# Nanobody variants against a bacterial YgiT-type zinc finger domain-containing protein

Target sequence: MKCFTCGGTMEPAQTTFFSQLKNCILIVKNVPCSKCCQCGEEYFDGNTVDRLEDLMQTAENLASELLIIEYNNNAAA

Starting nanobody, numbered sequentially along the chain: QVQLVETGGGLVQPGGSLRLSCTASGFTFSDSMMNWVRQAPGKGLEWLSGIIAPRGYTYYADSVKGRFTISRDNAKNTLYLQMNSLQPDDTAVYFCAKTVLIRSGSHYRYAPDIWGQGTQVTVSS

Predicted complex (target, then binder):
Amino acid sequence: MKCFTCGGTMEPAQTTFFSQLKNCILIVKNVPCSKCCQCGEEYFDGNTVDRLEDLMQTAENLASELLIIEYNNNAAA
Amino acid sequence: QVQLVETGGGLVQPGGSLRLSCTASGFTFSDSMMNWVRQAPGKGLEWLSGIIAPRGYTYYADSVKGRFTISRDNAKNTLYLQMNSLQPDDTAVYFCAKTVLIRSGSHYRYAPDIWGQGTQVTVSS
Repeated sequence: MKCFTCGGTMEPAQTTFFSQLKNCILIVKNVPCSKCCQCGEEYFDGNTVDRLEDLMQTAENLASELLIIEYNNNAAA
Repeated sequence: QVQLVETGGGLVQPGGSLRLSCTASGFTFSDSMMNWVRQAPGKGLEWLSGIIAPRGYTYYADSVKGRFTISRDNAKNTLYLQMNSLQPDDTAVYFCAKTVLIRSGSHYRYAPDIWGQGTQVTVSS
């Protein structure tokens, strides 16, 4: 896969996702993505975005102002 | 072979309805973000609607909100767009697309990965 912006090579990677929600700052660690080796753009597929949307909605329902979680925190459960 | 095929376009009178279908093959449809985009004659591409799998969160451009409904049937690998209250301004080629989310620094955008060939919708008296 080539980067849409610069044509660089895309490599599998993990990254930190962060979002300012209404009542919470959410940080999700070790999110899978594809990262451009040349310009640093990060690409997220639909299953990843769906997981992130679910985590964001869950975080909005909690009483915490800051959450730092792992993307695959349910993998062993 | 990765493929998206749109059907259901045609000629419709103002105020009418159409339902577009997009059948996918060659990738895991149930895990994909899917979108509808249109191109009116002589104009650029206009994003209309998106649906995120598997939970089915949906998003709409203001220009179609309330009139168009996106849906999917993962068992049939098919994306749908129900278009109601069509107006002449809705005349366009309609494409389905599989998209990815892209982050550049602190900025997010959606970009198409796979396109269909498009289906023509004409709204005319």

All structures and outcomes here are computed predictions, untested by experiment.

## The CDR loops along the target helix

Candidate 1 alters the starting nanobody, the initial template, with Asp31→Ser, Tyr57→Trp and Tyr108→Ile. Asp31 bonds backbone to backbone with target Asn47, Tyr57 lies against target Glu53 and Gln57, and Tyr108 meets target Phe17. The calculation is indifferent, and the template stays. Ser31 adds a backbone bond to target Gly46, perhaps offsetting a lost hydrogen bond to Gln57 and looser contact with Phe17.

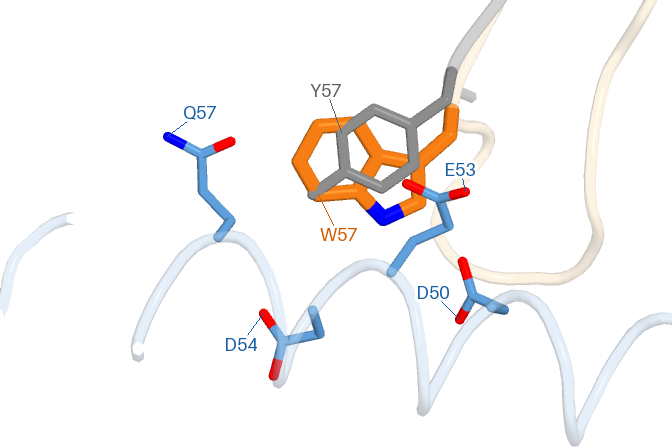
Tyr57→Trp beside target Asp50, Glu53, Asp54 and Gln57, with the old side chain gray, the new orange and the target blue. Dashes in these pictures mark polar contacts in a single prediction; the discussion ignores those that don't recur across predictions.

Candidate 2 combines Ile52→Ser, Pro54→Arg and Pro112→Phe. Ile52 rests on target Val49 and Asp50, Pro54 also meets Asp50, and Pro112 grazes target Phe4. The modelled interface improves greatly, making this the template. Arg54 hydrogen-bonds through its backbone to Asp50, and binder Ala53 settles against target Gly46, while Ser52 and Phe112 make little contact. Replacing proline frees a backbone NH, and serine may let the loop approach, but no mutation is isolated.

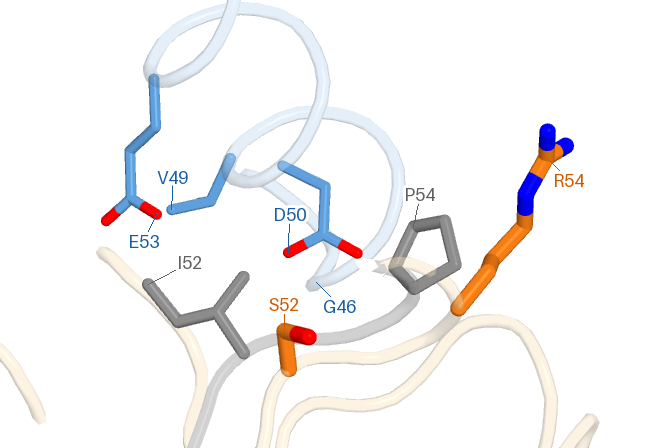
Ile52→Ser and Pro54→Arg near target Gly46, Val49, Asp50 and Glu53.

Candidate 3 carries Asp31→Glu, Ile102→Val and Ser104→Lys. Asp31 bonds to the backbone of target Gly46 and Asn47, Ile102 contacts target Phe4, Glu41 and Tyr43, and Ser104 meets Glu41. The prediction hardly moves, so the template stands. The shorter Val102 loses Phe4, apparently at little cost, and the other contacts persist.

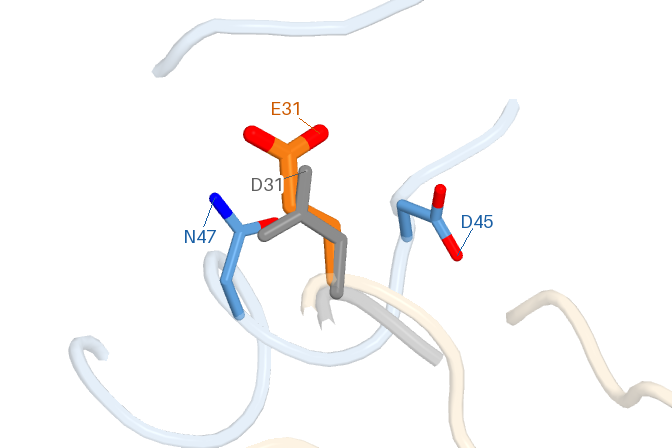
Asp31→Glu beside target Asp45 and Asn47.

Candidate 4 pairs Asp31→Glu with Ser52→Gly. Asp31 sits near the like-charged target Asp45, and Ser52 brushes target Asp50. The calculation disfavors the pair, although the contacts are unchanged. Since Glu31 is tolerated in candidate 3, suspicion falls on glycine, which may loosen CDR2.

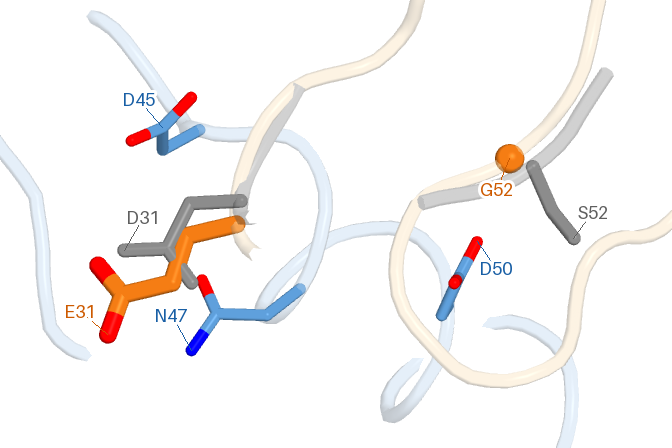
Asp31→Glu and Ser52→Gly with target Asp45, Asn47 and Asp50.

Candidate 5 makes Ala53→Gly, where alanine fits against target Gly46 and its backbone bonds to target Asp50. The modelled interface deteriorates sharply, and no reliable binding arrangement emerges. The missing methyl group probably both fills space against the helix and restrains the loop.

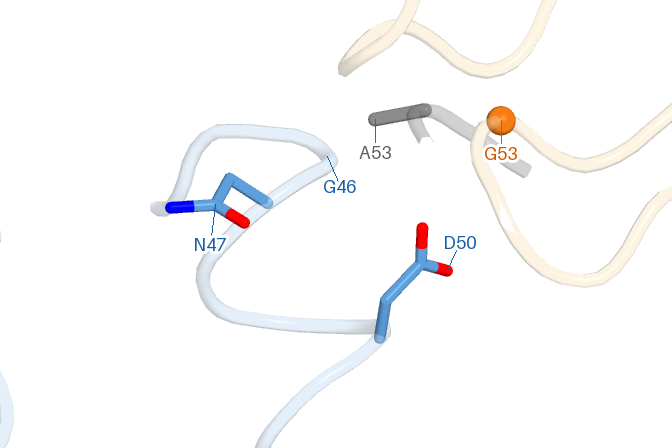
Ala53→Gly near target Gly46, Asn47 and Asp50.

## CDR3 and the interface rim

Candidate 6 introduces Thr99→Ile at a position without persistent target contact. It is favored by the calculation and becomes the template. Ile99 also has no steady partner, though binder Tyr57 regains its hydrogen bond to target Gln57. Direct contacts at position 99 do not explain the gain; better loop support is one possibility.

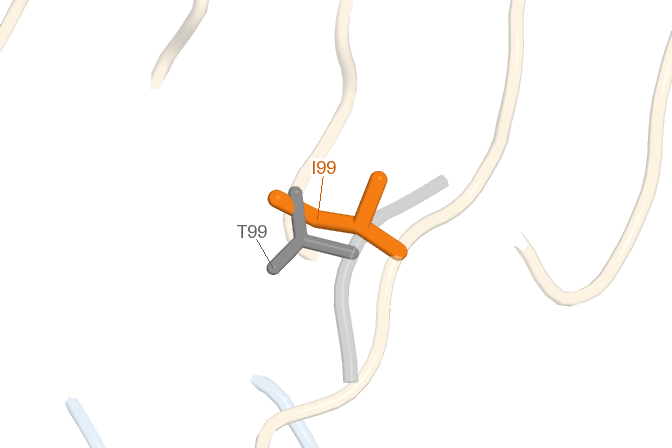
Thr99→Ile, with no target residue close enough to draw.

Candidate 7 brings Arg54→His, Phe112→His and Asp113→Asn. The Arg54 backbone bonds to target Asp50, while Phe112 skims target Phe4 and Asp113 leans on it. The result is level, and the template is retained. His54 keeps the backbone bond, which evidently does not require arginine, and adds contact with target Asn47. His112 loses contact, and Asn113 only grazes target Met1.

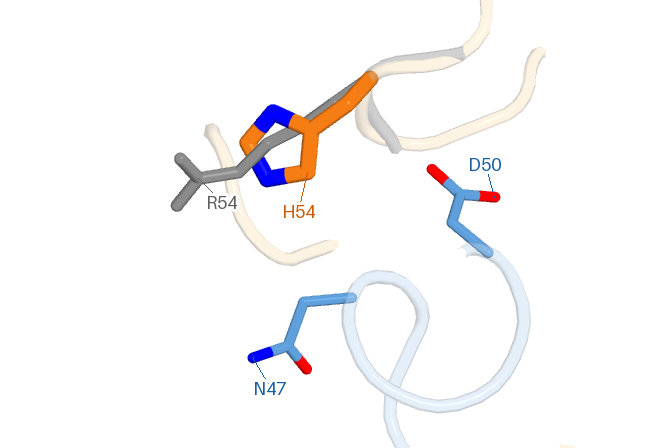
Arg54→His beside target Asn47 and Asp50.

Candidate 8 makes Asp31→Val, at the residue bonded to target Gly46 and Asn47 and close to target Asp45. The modelled interface is about as good as before, and Asp31 stays. Valine removes the like-charge pairing and preserves the backbone bonds, suggesting that the main chain matters most here.

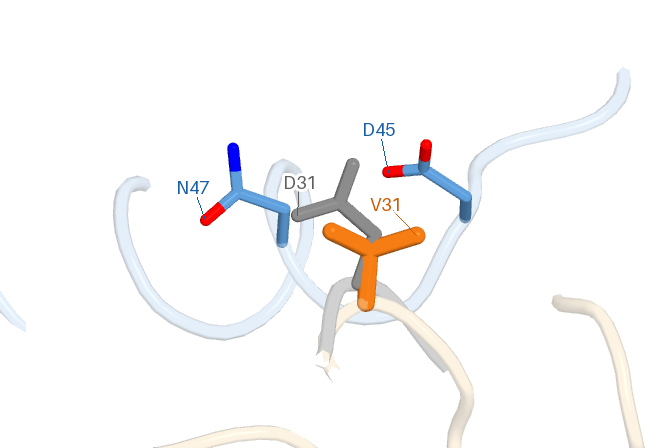
Asp31→Val beside target Asp45 and Asn47.

Candidate 9 carries Leu101→Ile. Leucine bonds to the backbone of target Phe44 and nestles against both Phe44 and target Val49. This mutation is disfavored by the calculation. Isoleucine keeps the Phe44 contacts but loses Val49, probably because branching nearer the backbone fits this hydrophobic patch less well.

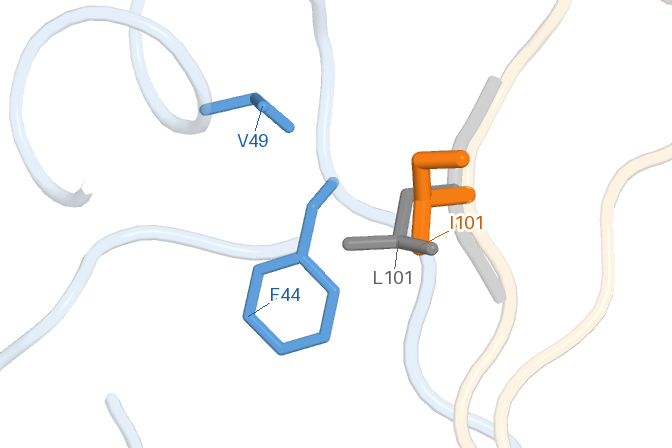
Leu101→Ile with target Phe44 and Val49.

Candidate 10 joins Phe112→Pro with Asp113→Phe. Both old residues touch target Phe4, Phe112 only lightly. The modelled interface improves, and both mutations enter the template. Phe113 lies against target Met1, Phe4 and Tyr43, while Pro112 remains marginal. Binder Arg55 gains a salt bridge to target Glu53, though binder Arg109 and Ala111 lose target Thr5 and Phe4, respectively. An aromatic ring plausibly suits this nonpolar patch better than a carboxylate, but neither mutation is tested alone.

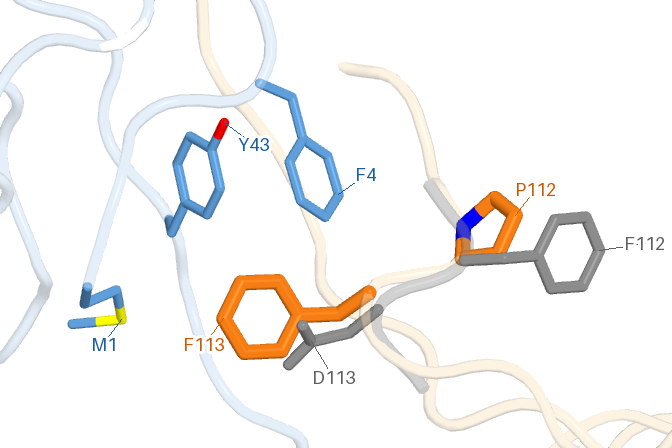
Asp113→Phe and Phe112→Pro near target Met1, Phe4 and Tyr43.

Candidate 11 makes Lys98→His, where lysine forms a salt bridge with target Asp45. The modelled interface deteriorates. Histidine, shorter and mostly uncharged, makes no lasting target contact, and binder Asp31 again lies near Asp45. Lost charge pairing is the likely cause.

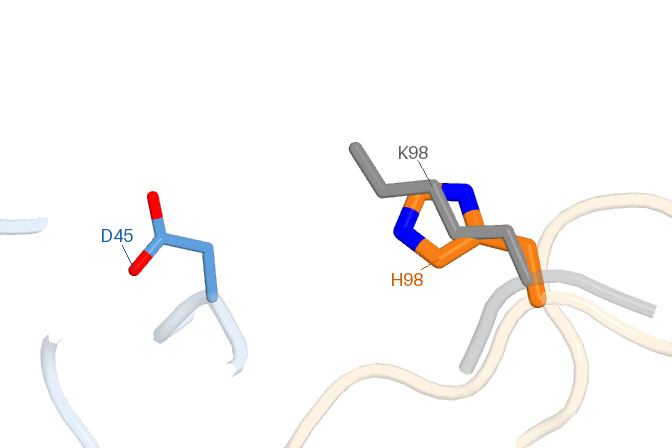
Lys98→His beside target Asp45.

## Around the start of the helix and its acidic face

Candidate 12 combines Asp31→Tyr, Ala53→Arg and Tyr108→Pro. Asp31 contacts target Gly46 and Asn47, Ala53 abuts Gly46, and Tyr108 meets target Phe17. The calculation strongly disfavors the set and cannot place the nanobody reliably. Arginine may crowd the helix, although the bulky tyrosine or the rigid proline could also be responsible.

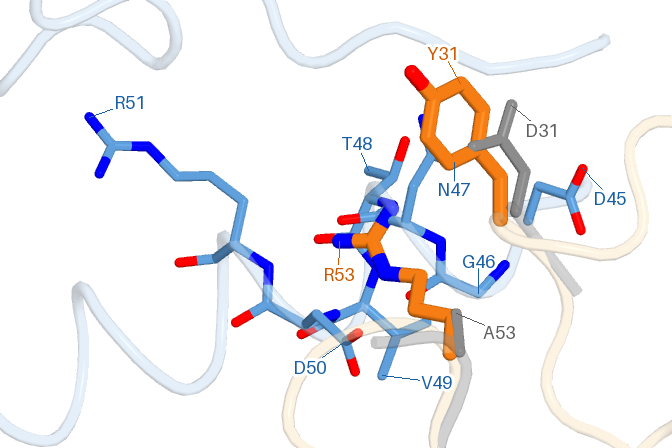
Ala53→Arg and Asp31→Tyr, laid onto the template's pose, near target Asp45 through Arg51.

Candidate 13 pairs Ser52→Gly with Lys98→Arg. Ser52 lightly touches target Asp50, and Lys98 pairs with target Asp45. The modelled interface deteriorates markedly. Arg98 keeps the salt bridge and binder Ala53 gains a backbone bond to Asp50, but binder Arg55 loses target Glu53 and Gln57. As in candidate 4, glycine may unsettle CDR2, though a cost from Arg98 cannot be excluded.

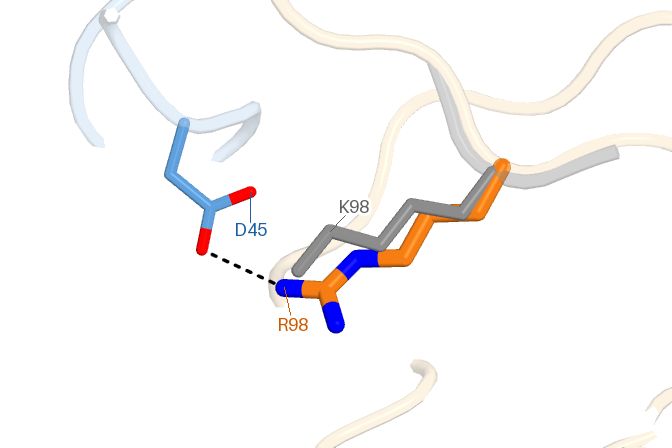
Lys98→Arg beside target Asp45.

Candidate 14 carries Met33→Trp and Ser104→Arg. Met33 covers target Gly46 and Val49, and Ser104 hydrogen-bonds to target Glu41. The pair is disfavored by the calculation. Trp33 adds packing and a hydrogen bond with target Asp50, but binder Ala53 and Arg55 lose some helix packing, and Arg104 lacks the Glu41 hydrogen bond. The large indole may displace CDR2, or the serine's bond may be missed.

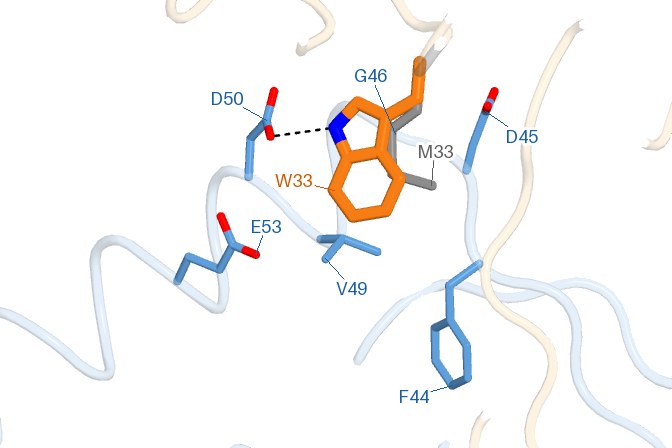
Met33→Trp near target Phe44, Gly46, Val49 and Asp50.

Candidate 15 makes Arg55→His. Arginine lies over target Asp50, forms salt bridges with target Glu53 and Asp54, and hydrogen-bonds to target Gln57. The calculation shows no clear preference, so Arg55 remains. His55 hydrogen-bonds to Asp54 and, through its backbone, to Asp50, which may compensate for the lost salt bridges.

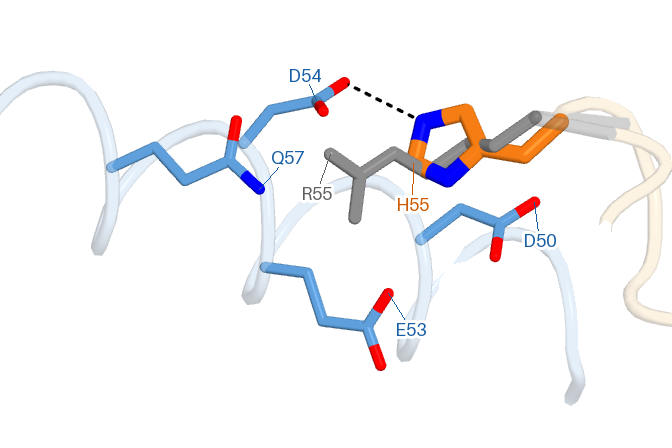
Arg55→His with target Asp50, Glu53, Asp54 and Gln57.

## CDR3 along the target strands

Candidate 16 brings Tyr57→Arg, Arg103→Gly and Pro112→Ala. Tyr57 and Pro112 only skim the target. Arg103 hydrogen-bonds to target Thr15 and Thr16, rests on target Phe44, and holds target Glu42 through backbone pairing and a salt bridge. The modelled interface deteriorates severely, leaving no dependable placement. Removing so connected an arginine is the likeliest cause, though it is not isolated.

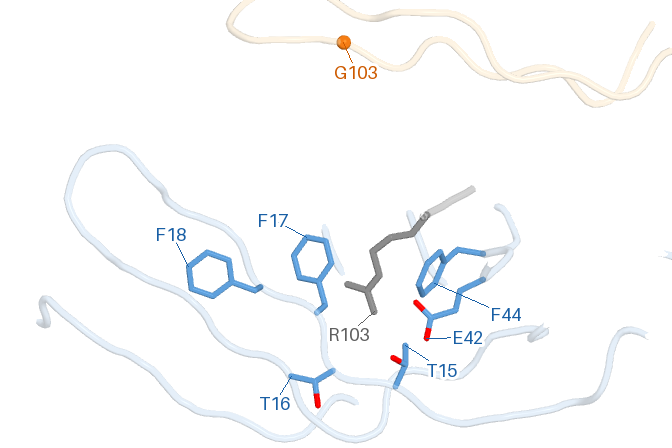
Arg103→Gly, laid onto the template's pose, near target Thr15, Thr16, Glu42 and Phe44.

Candidate 17 combines Ile99→Lys with Leu101→Ile. Ile99 has no stable target partner, while Leu101 contacts target Phe44 and Val49. The calculation heavily disfavors the pair and yields no trustworthy complex. Ile101 is already unfavorable alone in candidate 9, and a charge at position 99 may further disturb the loop.

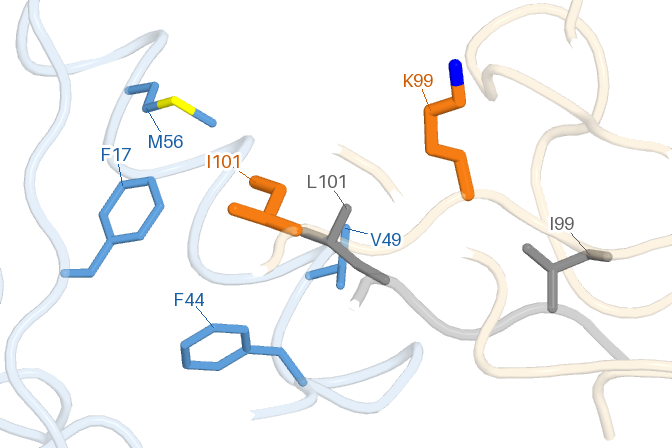
Leu101→Ile and Ile99→Lys with target Phe17, Phe44, Val49 and Met56.

## The whole interface

Candidate 10 is the best design overall, differing from the start by Ile52→Ser, Pro54→Arg, Thr99→Ile and Asp113→Phe. The calculation strongly favors it over the start, and its interface is predicted with moderate confidence.

Its sequence: QVQLVETGGGLVQPGGSLRLSCTASGFTFSDSMMNWVRQAPGKGLEWLSGISARRGYTYYADSVKGRFTISRDNAKNTLYLQMNSLQPDDTAVYFCAKIVLIRSGSHYRYAPFIWGQGTQVTVSS

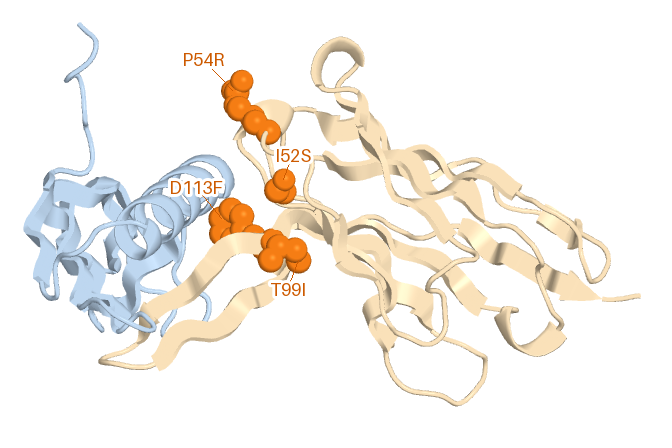
The final complex, with the target pale blue, the binder pale orange and side chains that differ from the start as orange spheres.

The predictions favor a CDR3 that pairs its backbone with the target strand, with leucine at 101 spanning target Phe44 and Val49 and arginine at 103 engaging target Glu42. They favor lysine at 98 opposite target Asp45, isoleucine at 99, and probably an aromatic ring at 113 against target Met1, Phe4 and Tyr43.

Along the helix, the preferred binder has a small alanine at 53, and probably methionine at 33, serine at 52 and a free backbone NH at 54. Either arginine or histidine at 55 suits the acidic face, while position 31 accepts several side chains. The predictions argue against glycine at 53, isoleucine at 101 and histidine at 98. Less certainly, because they appear only in combinations, glycine at 52 or 103, bulky residues at 33 or 53 and lysine at 99 are also best avoided.